Sequence variants of an antibody Fv against a cyanobacterial cyclic nucleotide-binding protein

The target, a cyclic nucleotide-binding protein from Cyanophyceae: MLNPVVTIEIFQKQAEPQIYTAGQIIFAEGQPGDFMFGIITGEINILVNGKVVETITSGDVFGTGVLVSIKNRTYTAIAKTECKLVSLDEKRFLFAVQETPMFALHVIKNYSERLSRLQHMV

The starting Fv, heavy and light chains: VH: QVQLVQSGAEVKKPGASVKVSCKASGYTFTDYGMNWVRQATGQGLEWMGWMNPNNGKTGYAQKFQGRVTMTRNTSISTAYMELSSLRSEDTAVYYCARNRSPIDEAYLEGLAVWGQGTTVTVSS VL: QSVLTQPPSVSAAPGQKVTISCSGSSLNVFAVGVYWYQQLPGTAPKLLIYSNDDRPSGIPDRFSGSKSGTSATLGITGLQTGDEADYYCGTNGINSVLDSVFGGGTKLTVL

Here is the predicted structure of the unmutated complex.
């Protein structure tokens, strides 16, 4: 079971996933932030310097940099479609790792797969 | 050729309504968002709102909320903007403008295709 | 007032370079990117630059764009008398890409 989004849903503060409508900005490049996100349904566009560099979907996580000492958002995340998202702040992220160490491996796997996809686009 | 052709100039009295049409050709009308932008003489561009031609959803700038209605007829690839309760300050050129990117690509990349503009004059 | 601030006018001689600035007060004002429009006298606006620095087909490379934080710049080199126009910066709304925002415009005079 290597889907980190299920773990995020379990440990998030909110009782229900949050709905984002198509075109809604989740967070903006250059801004501070407090949450990572997981995608239950829908698609998210990742933008750097005004350009879409990646589209991610159900089972993917994003926005973790602010939880690992990267102070500001390094990209903009936009709902390409209607999305259901779940989120963790730093405190709850650390608690999830403590209670379920496999969660950290699931997040690493998700990013490793994404990195591999981007490397093959060159 | 991708083209937007607007209806002709209008002269209206204060309190009336105006409805401007914008006929699209050369592309799939329902795939791209349609925007309306106005410009009073000697003034800058003012965004009024957008409309999704596929499902009819709209979003209006706060200034125009309650006075503007944006609609379409997909069978003739035509968008409409209706502005009610006209005042002299509504005297302007009204443009339709299409987004550069398709709707399902998150409405990015600005307004690439513009109509020729429709002059609306509100005078007593 | 416009969320985006531009100088009301700039001028330069033919053959010279000019820059037109655009700034916003919100830290995420250009989160999606910056657009630039040219409006020649008596005509509809034309998209010059999108996504900060990309040019649509048919726009010569003497038009360039850049963005840094809450500040954006349109650069025009090799000025021609035909470049005399109003120039608008634009962006998307800070909450949704569906909304559009324009700067107040800059009149370029080529002397």
């Amino acid at each position: 079971m290597l889907n980190p989004v299920v773990t995020i849903e379990i440990f998030q503060k909110q009782a229900e996933p949050q709905i984002y409508t198509a075109g809604q900005i989740i967070f903006a490049e250059g801004q501070p932030g407090d949450f990572m996100f997981g995608i239950i349904t829908g698609e998210i566009n990742i933008l750097v310097n005004g350009k879409v560099v990646e589209t991610i979907t159900s089972g993917d996580v994003f926005g973790t940099g602010v939880l690992v000492s990267i102070k500001n958002r390094t990209y903009t995340a936009i709902a390409k479609t209607e999305c259901k998202l779940v989120s963790l702040d730093e405190k709850r992220f650390l608690f999830a790792v403590q209670e379920t160490p496999m969660f950290a491996l699931h997040v690493i796997k998700n990013y490793s797969e994404r990195l591999s996809r981007l490397q093959h686009m060159v | 050729q991708v083209q937007l052709v607007q209806s002709g100039a209008e002269v209206k009295k204060p309190g009336a309504s105006v409805k401007v049409s914008c006929k699209a050709s050369g592309y799939t009308f329902t795939d791209y968002g349609m925007n309306w932008v106005r410009q009073a003489t000697g003034q800058g561009l003012e965004w009024m709102g957008w409309m999704n031609p596929n499902n009819g959803k709209t979003g209006y700038a706060q200034k125009f909320q309650g006075r503007v209605t944006m609609t379409r007829n997909t069978s003739i690839s035509t968008a409409y903007m209706e502005l009610s309760s006209l005042r002299s300050e509504d005297t302007a050129v009204y443009y339709c403008a299409r987004n550069r990117s398709p709707i399902d690509e998150a409405y990015l990349e600005g307004l690439a295709v513009w109509g020729q503009g429709t002059t609306v004059t509100v005078s007593s | 007032q416009s969320v985006l601030t531009q100088p009301p006018s700039v001028s330069a001689a033919p053959g010279q370079k000019v820059t037109i600035s655009c700034s916003g007060s919100s830290l995420n004002v250009f989160a999606v990117g910056v657009y630039w429009y040219q409006q020649l006298p008596g005509t509809a606006p034309k998209l010059l630059i999108y996504s900060n620095d990309d040019r649509p087909s048919g726009i010569p490379d003497r038009f360039s764009g850049s963005k840094s934080g809450t500040s954006a710049t349109l650069g025009i080199t090799g000025l021609q008398t035909g470049d005399e126009a109003d120039y608008y910066c634009g962006t998307n709304g800070i909450n949704s890409v569906l909304d559009s925002v324009f700067g107040g415009g800059t009149k370029l005079t080529v002397l």

The site on the target combined strands and loops. It offered nonpolar side chains at I25, L47, V52 and I78, lysines at K51 and K80, and exposed backbone around G23 and G50. Numbering is sequential along each chain, and antibody residues are always marked heavy or light.

All structures and effects on binding described here were computed, not measured. Each variant was made from the best design so far, called the parent sequence.

1. Three light-chain edits came together: V to M at position 32, S to V at position 96 and L to I at position 98. Light V32 had rested against target I25 and I78, light S96 had hydrogen-bonded to the target G23 backbone, and light L98 had grazed target A22. The predicted consequence was greatly weakened binding. The variant could not be placed reliably on the target, and no single edit could be blamed.

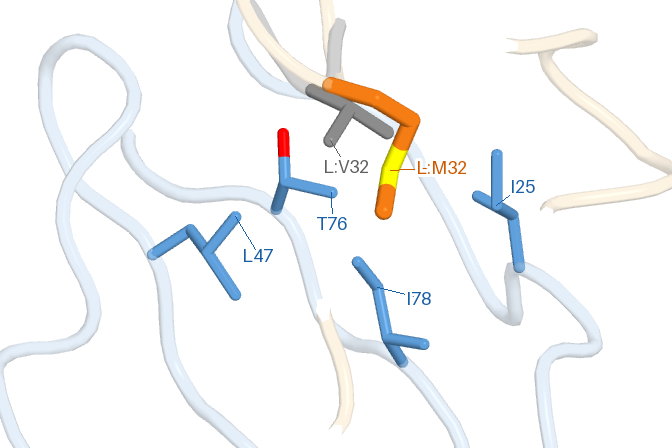
Light V to M at position 32, overlaid on the parent pose near target I25, L47, T76 and I78, with the old side chain gray, the new one orange and target residues blue. Each close-up shows one of several predicted models, with close polar atoms joined by dashes; the discussion ignores those that don't recur across predictions.

2. In CDR-L2, the edit was N to T at position 52. Light N52 had hydrogen-bonded to both the backbone and the side chain of target N49. The model indicated a much weaker interface. It gave no dependable bound structure, but the shorter, branched threonine may have been unable to reach both partners.

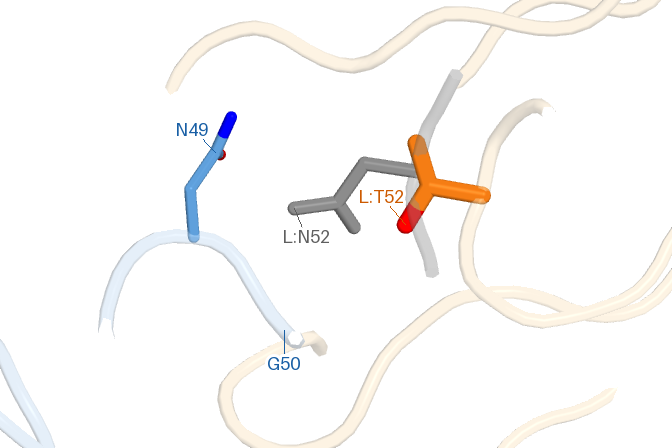
Light N to T at position 52, beside target N49 and G50.

3. In CDR-H3, L to F at position 108 replaced a heavy-chain leucine that lay against target L47. This variant was predicted to associate about as readily as the parent sequence, which was kept. The phenylalanine touched target L47 and V52, while light A31 lost contact with target A28, so gain and loss may have cancelled.

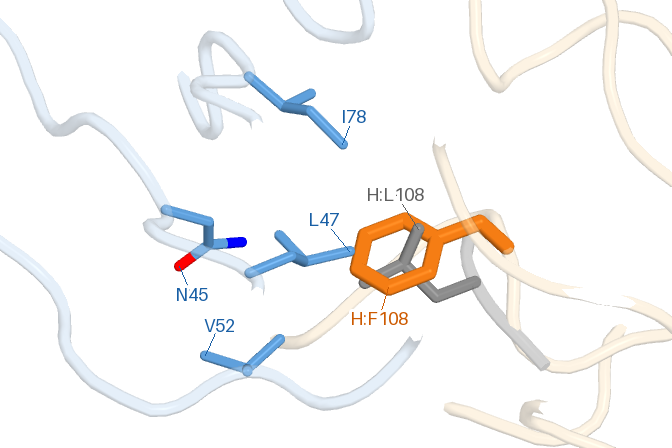
Heavy L to F at position 108, with target N45, L47, V52 and I78.

4. In CDR-L3, the edit was V to L at position 97. Light V97 had made a backbone-to-backbone hydrogen bond with target G23 and nestled against target G23, I25 and I78. In the prediction, the binder bearing leucine fell far short of the parent sequence. Its position on the target was uncertain. Leucine is also nonpolar, so its extra length or different branching was the likely problem.

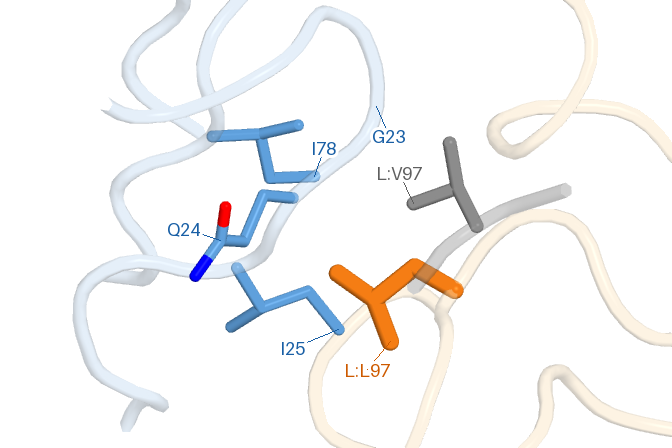
Light V to L at position 97, overlaid on the parent pose near target G23, Q24, I25 and I78.

5. The next light-chain edit, V to W at position 97, replaced the same valine against target G23, I25 and I78. A large loss of binding was the computed result. Again no trustworthy complex emerged. Taken with leucine, this suggested a tight space in which a bigger side chain would push the bonded backbones apart.

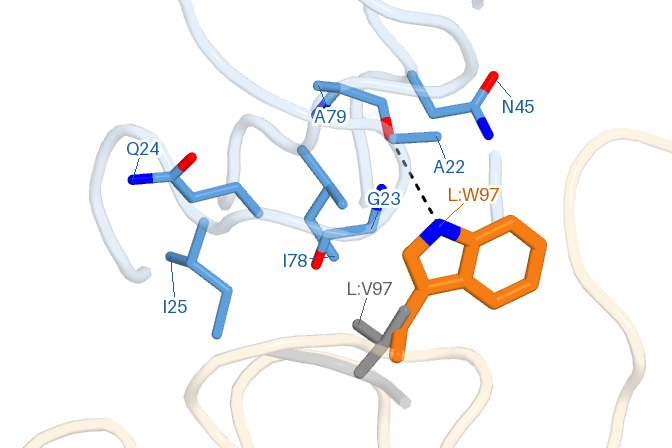
Light V to W at position 97, with target residues including G23, I25 and I78.

6. This variant combined three light-chain edits: A to N at position 31, S to E at position 51 and N to L at position 52. Light A31 had touched target A28 and bonded through its backbone to target T76. Light S51 had hydrogen-bonded to target G50 and K51, and light N52 to target N49. According to the model, the interface was far weaker, leaving the starting Fv as the parent sequence. No new contacts could be assigned. Leucine cannot form asparagine's side-chain hydrogen bonds, but the other two edits could also have contributed.

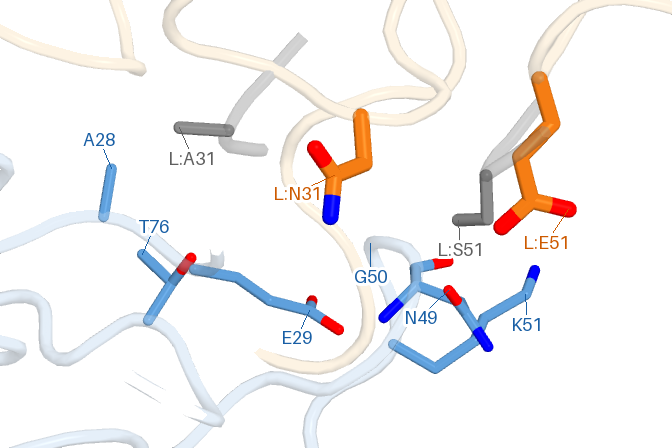
Light S to E at position 51 and A to N at position 31, with target A28, E29, N49, G50, K51 and T76.

7. In CDR-L1, N to P at position 28 removed a light-chain asparagine that leaned on target Q31. The variant was expected to associate more readily, and it became the parent sequence. The proline met target I25 and light L27 gained contact with target G30, while heavy L108 left target L47 and light A31 left target A28. Proline restricts the backbone and may have helped seat the loop in this background, though the traded contacts gave no clear explanation.

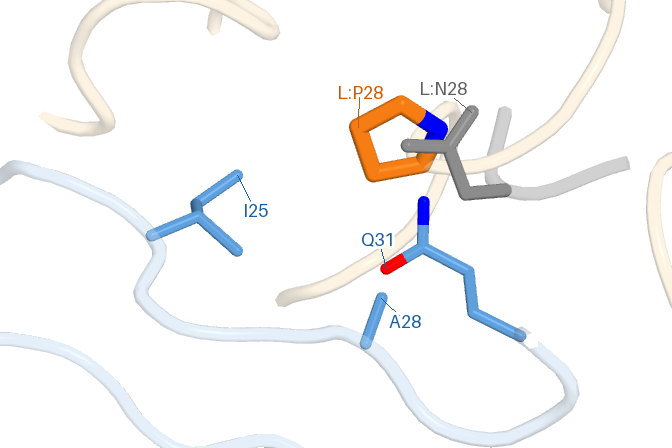
Light N to P at position 28, near target I25, A28 and Q31.

8. Next door in the light chain came L to H at position 27, where leucine had covered target G30 and Q31. The binder bearing histidine was predicted to underperform the parent sequence and was dropped. Histidine only brushed target E29, suggesting that its polar ring followed this target loop less well than leucine did.

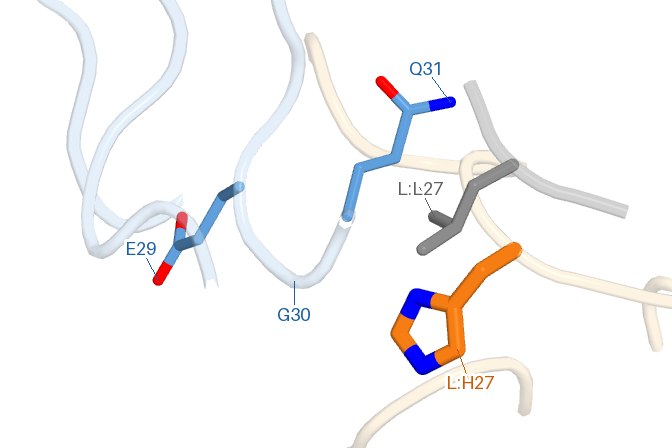
Light L to H at position 27, beside target E29, G30 and Q31.

9. The heavy chain received Y to H at position 107. The tyrosine had lain across target I78, A79 and K80, hydrogen-bonding to the backbone of the last two. The modelled consequence was roughly preserved binding, and the parent sequence stood. Histidine made only glancing contact with target L47 and V52, so the tyrosine's contacts had probably brought little net benefit.

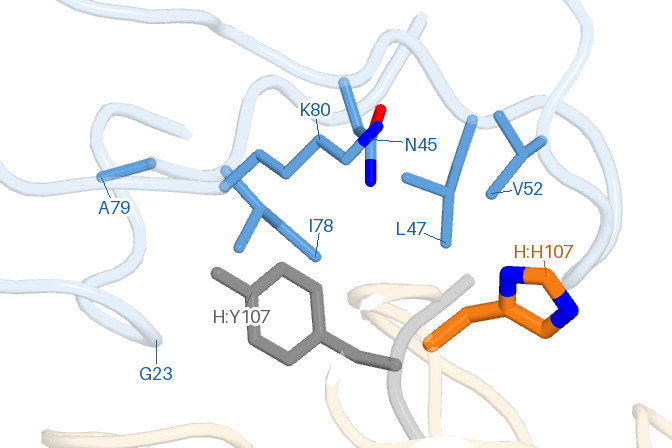
Heavy Y to H at position 107, with target residues including L47, V52, I78, A79 and K80.

10. The heavy-chain edit A to M at position 106 replaced an alanine that scarcely reached target N45 and V52. The model reported a stronger interface, and the edit was carried forward. Methionine settled against target A22, G23 and K80, and light D53 gained a hydrogen bond to target N49. The long, flexible side chain probably buried surface beyond alanine's reach.

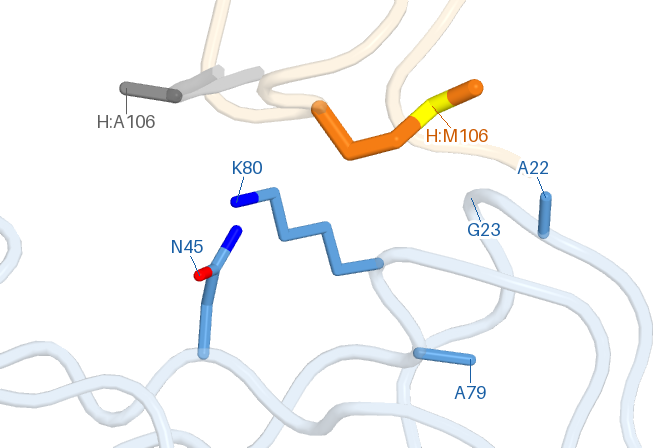
Heavy A to M at position 106, with the earlier binder overlaid on the new pose near target A22, G23, N45, A79 and K80.

11. This variant joined heavy N to D at position 55, heavy E to R at position 105 and light S to T at position 96. Heavy N55 had made no stable target contact, and light S96 by now only skimmed target G23. Heavy E105 had formed a salt bridge with target K80 and bonded through its backbone to target N45. The variant was predicted to associate more readily, so all three edits entered the parent sequence. Heavy R105 kept the backbone bond but lacked the bridge, heavy D55 still had no stable contact, and light T96 lightly touched target A22, G23 and Q24. These contacts did not explain the gain.

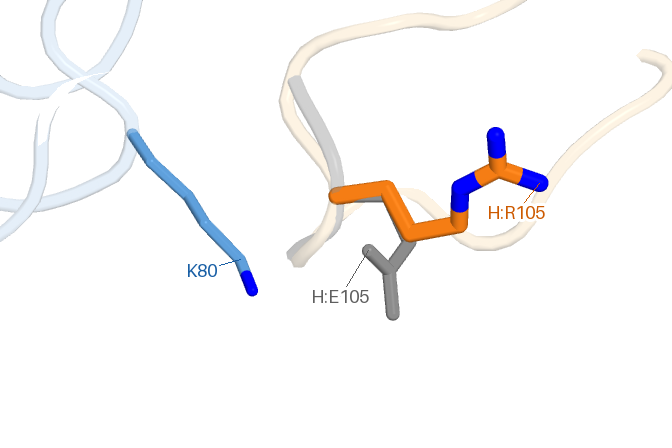
Heavy E to R at position 105, with target K80.

12. The next heavy-chain edit was Y to V at position 107. In the current parent sequence, the tyrosine lay along target L47, G50, K51 and V52 and hydrogen-bonded to the target G50 backbone. The binder bearing valine outperformed the parent sequence in the calculation and replaced it. Valine kept only the contact with target V52. A compact nonpolar residue may have fitted with less strain, although the contacts alone did not show why it helped.

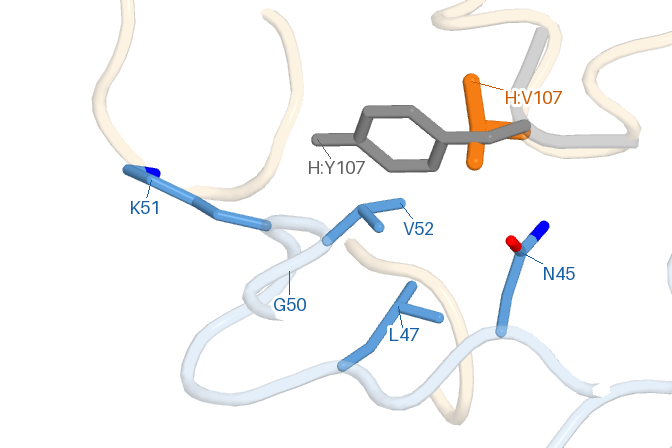
Heavy Y to V at position 107, near target N45, L47, G50, K51 and V52.

13. Heavy M to G at position 106 removed the side chain resting on target A22, G23 and K80. Weakened binding was the predicted consequence, so methionine stayed. Glycine hardly met target N45, I78 and K80, and light D53 lost its bond to target N49. Heavy V107 gained contact with target L47, and light V32 and N95 with target I25, but apparently too little to compensate. Like the comparison with alanine, this pointed to the value of methionine's reach.

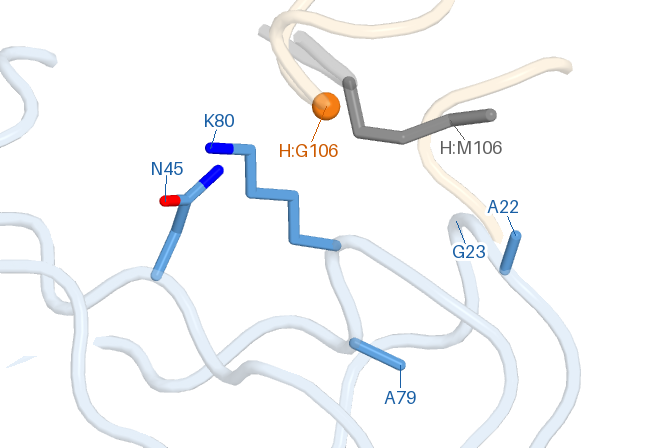
Heavy M to G at position 106, with target A22, G23, N45, A79 and K80.

14. In the light chain, D to K at position 54 changed an aspartate that formed a salt bridge with target K51. The model showed a weaker interface, and the edit was set aside. The lysine found no lasting partner, and hydrogen bonds were lost from light S51 to target K51 and from light N52 and D53 to target N49. Repulsion between like charges probably loosened much of CDR-L2.

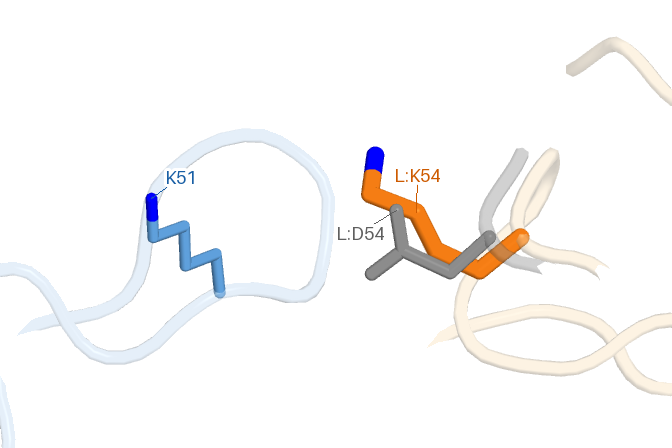
Light D to K at position 54, with target K51.

15. Heavy R to E at position 105 restored the starting residue where arginine had bonded through its backbone to target N45. The variant was computed to associate about as readily as the parent sequence, which kept arginine. Glutamate made the same backbone bond. Charge here therefore seemed to matter little, and arginine alone was unlikely to explain the gain in variant 11.

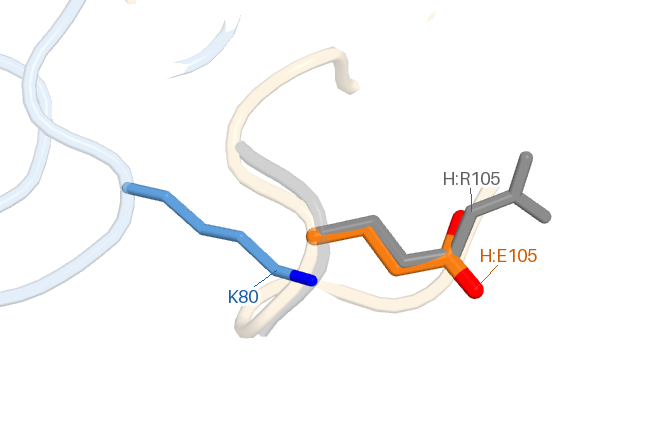
Heavy R to E at position 105, with target K80.

16. Light P to N at position 28 replaced a proline that now only grazed target A28 and Q31. The binder bearing asparagine was predicted to perform much like the parent sequence, and proline was retained. Asparagine lay against target Q31, while light N95 and T96 gained hydrogen bonds to the backbones of target I25 and G23, respectively. Light L27 lost contact with target Q31, and light D53 its bond to target N49. Proline's earlier advantage apparently depended on the surrounding sequence.

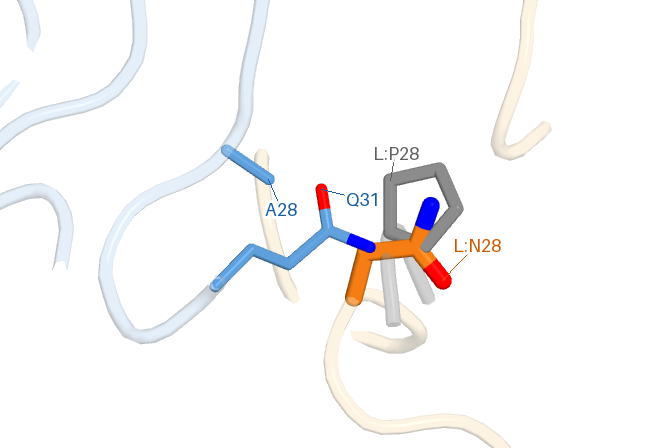
Light P to N at position 28, near target A28 and Q31.

The best design overall was variant 12, which had a confidently modelled interface and was predicted to bind far better than the start. It carried heavy D55, R105, M106 and V107, together with light P28 and T96.

Its sequence: VH: QVQLVQSGAEVKKPGASVKVSCKASGYTFTDYGMNWVRQATGQGLEWMGWMNPNDGKTGYAQKFQGRVTMTRNTSISTAYMELSSLRSEDTAVYYCARNRSPIDRMVLEGLAVWGQGTTVTVSS VL: QSVLTQPPSVSAAPGQKVTISCSGSSLPVFAVGVYWYQQLPGTAPKLLIYSNDDRPSGIPDRFSGSKSGTSATLGITGLQTGDEADYYCGTNGINTVLDSVFGGGTKLTVL

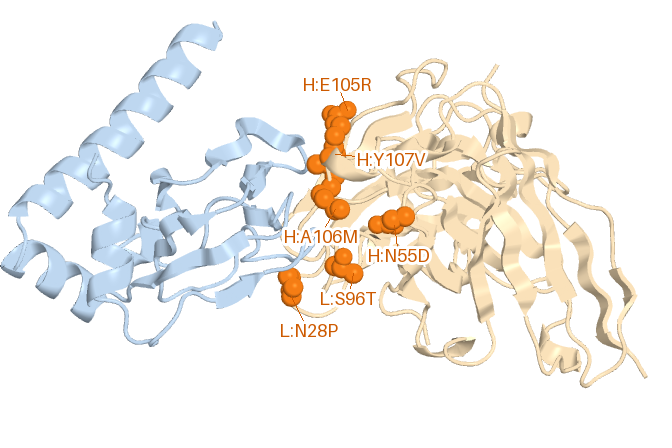
The whole final complex, with the target pale blue, the binder pale orange and side chains that differ from the start as orange spheres.

For this target, the predictions favored a light chain with both a polar and a nonpolar grip. The polar grip came from hydrogen bonds of light S51 and N52 to the target's N49 to K51 segment, with acidic light D53 and D54 facing target K51. The nonpolar grip came from compact light A31, V32 and V97 over target I25, L47 and I78, with light L27 along target G30 and Q31. In the heavy chain, they favored a long nonpolar side chain at position 106 and a compact one at 107, while position 105 bonded through its backbone and accepted either charge.

They disfavored larger residues at light 97, threonine at light 52, histidine at light 27, a positive charge at light 54 and very small residues at heavy 106.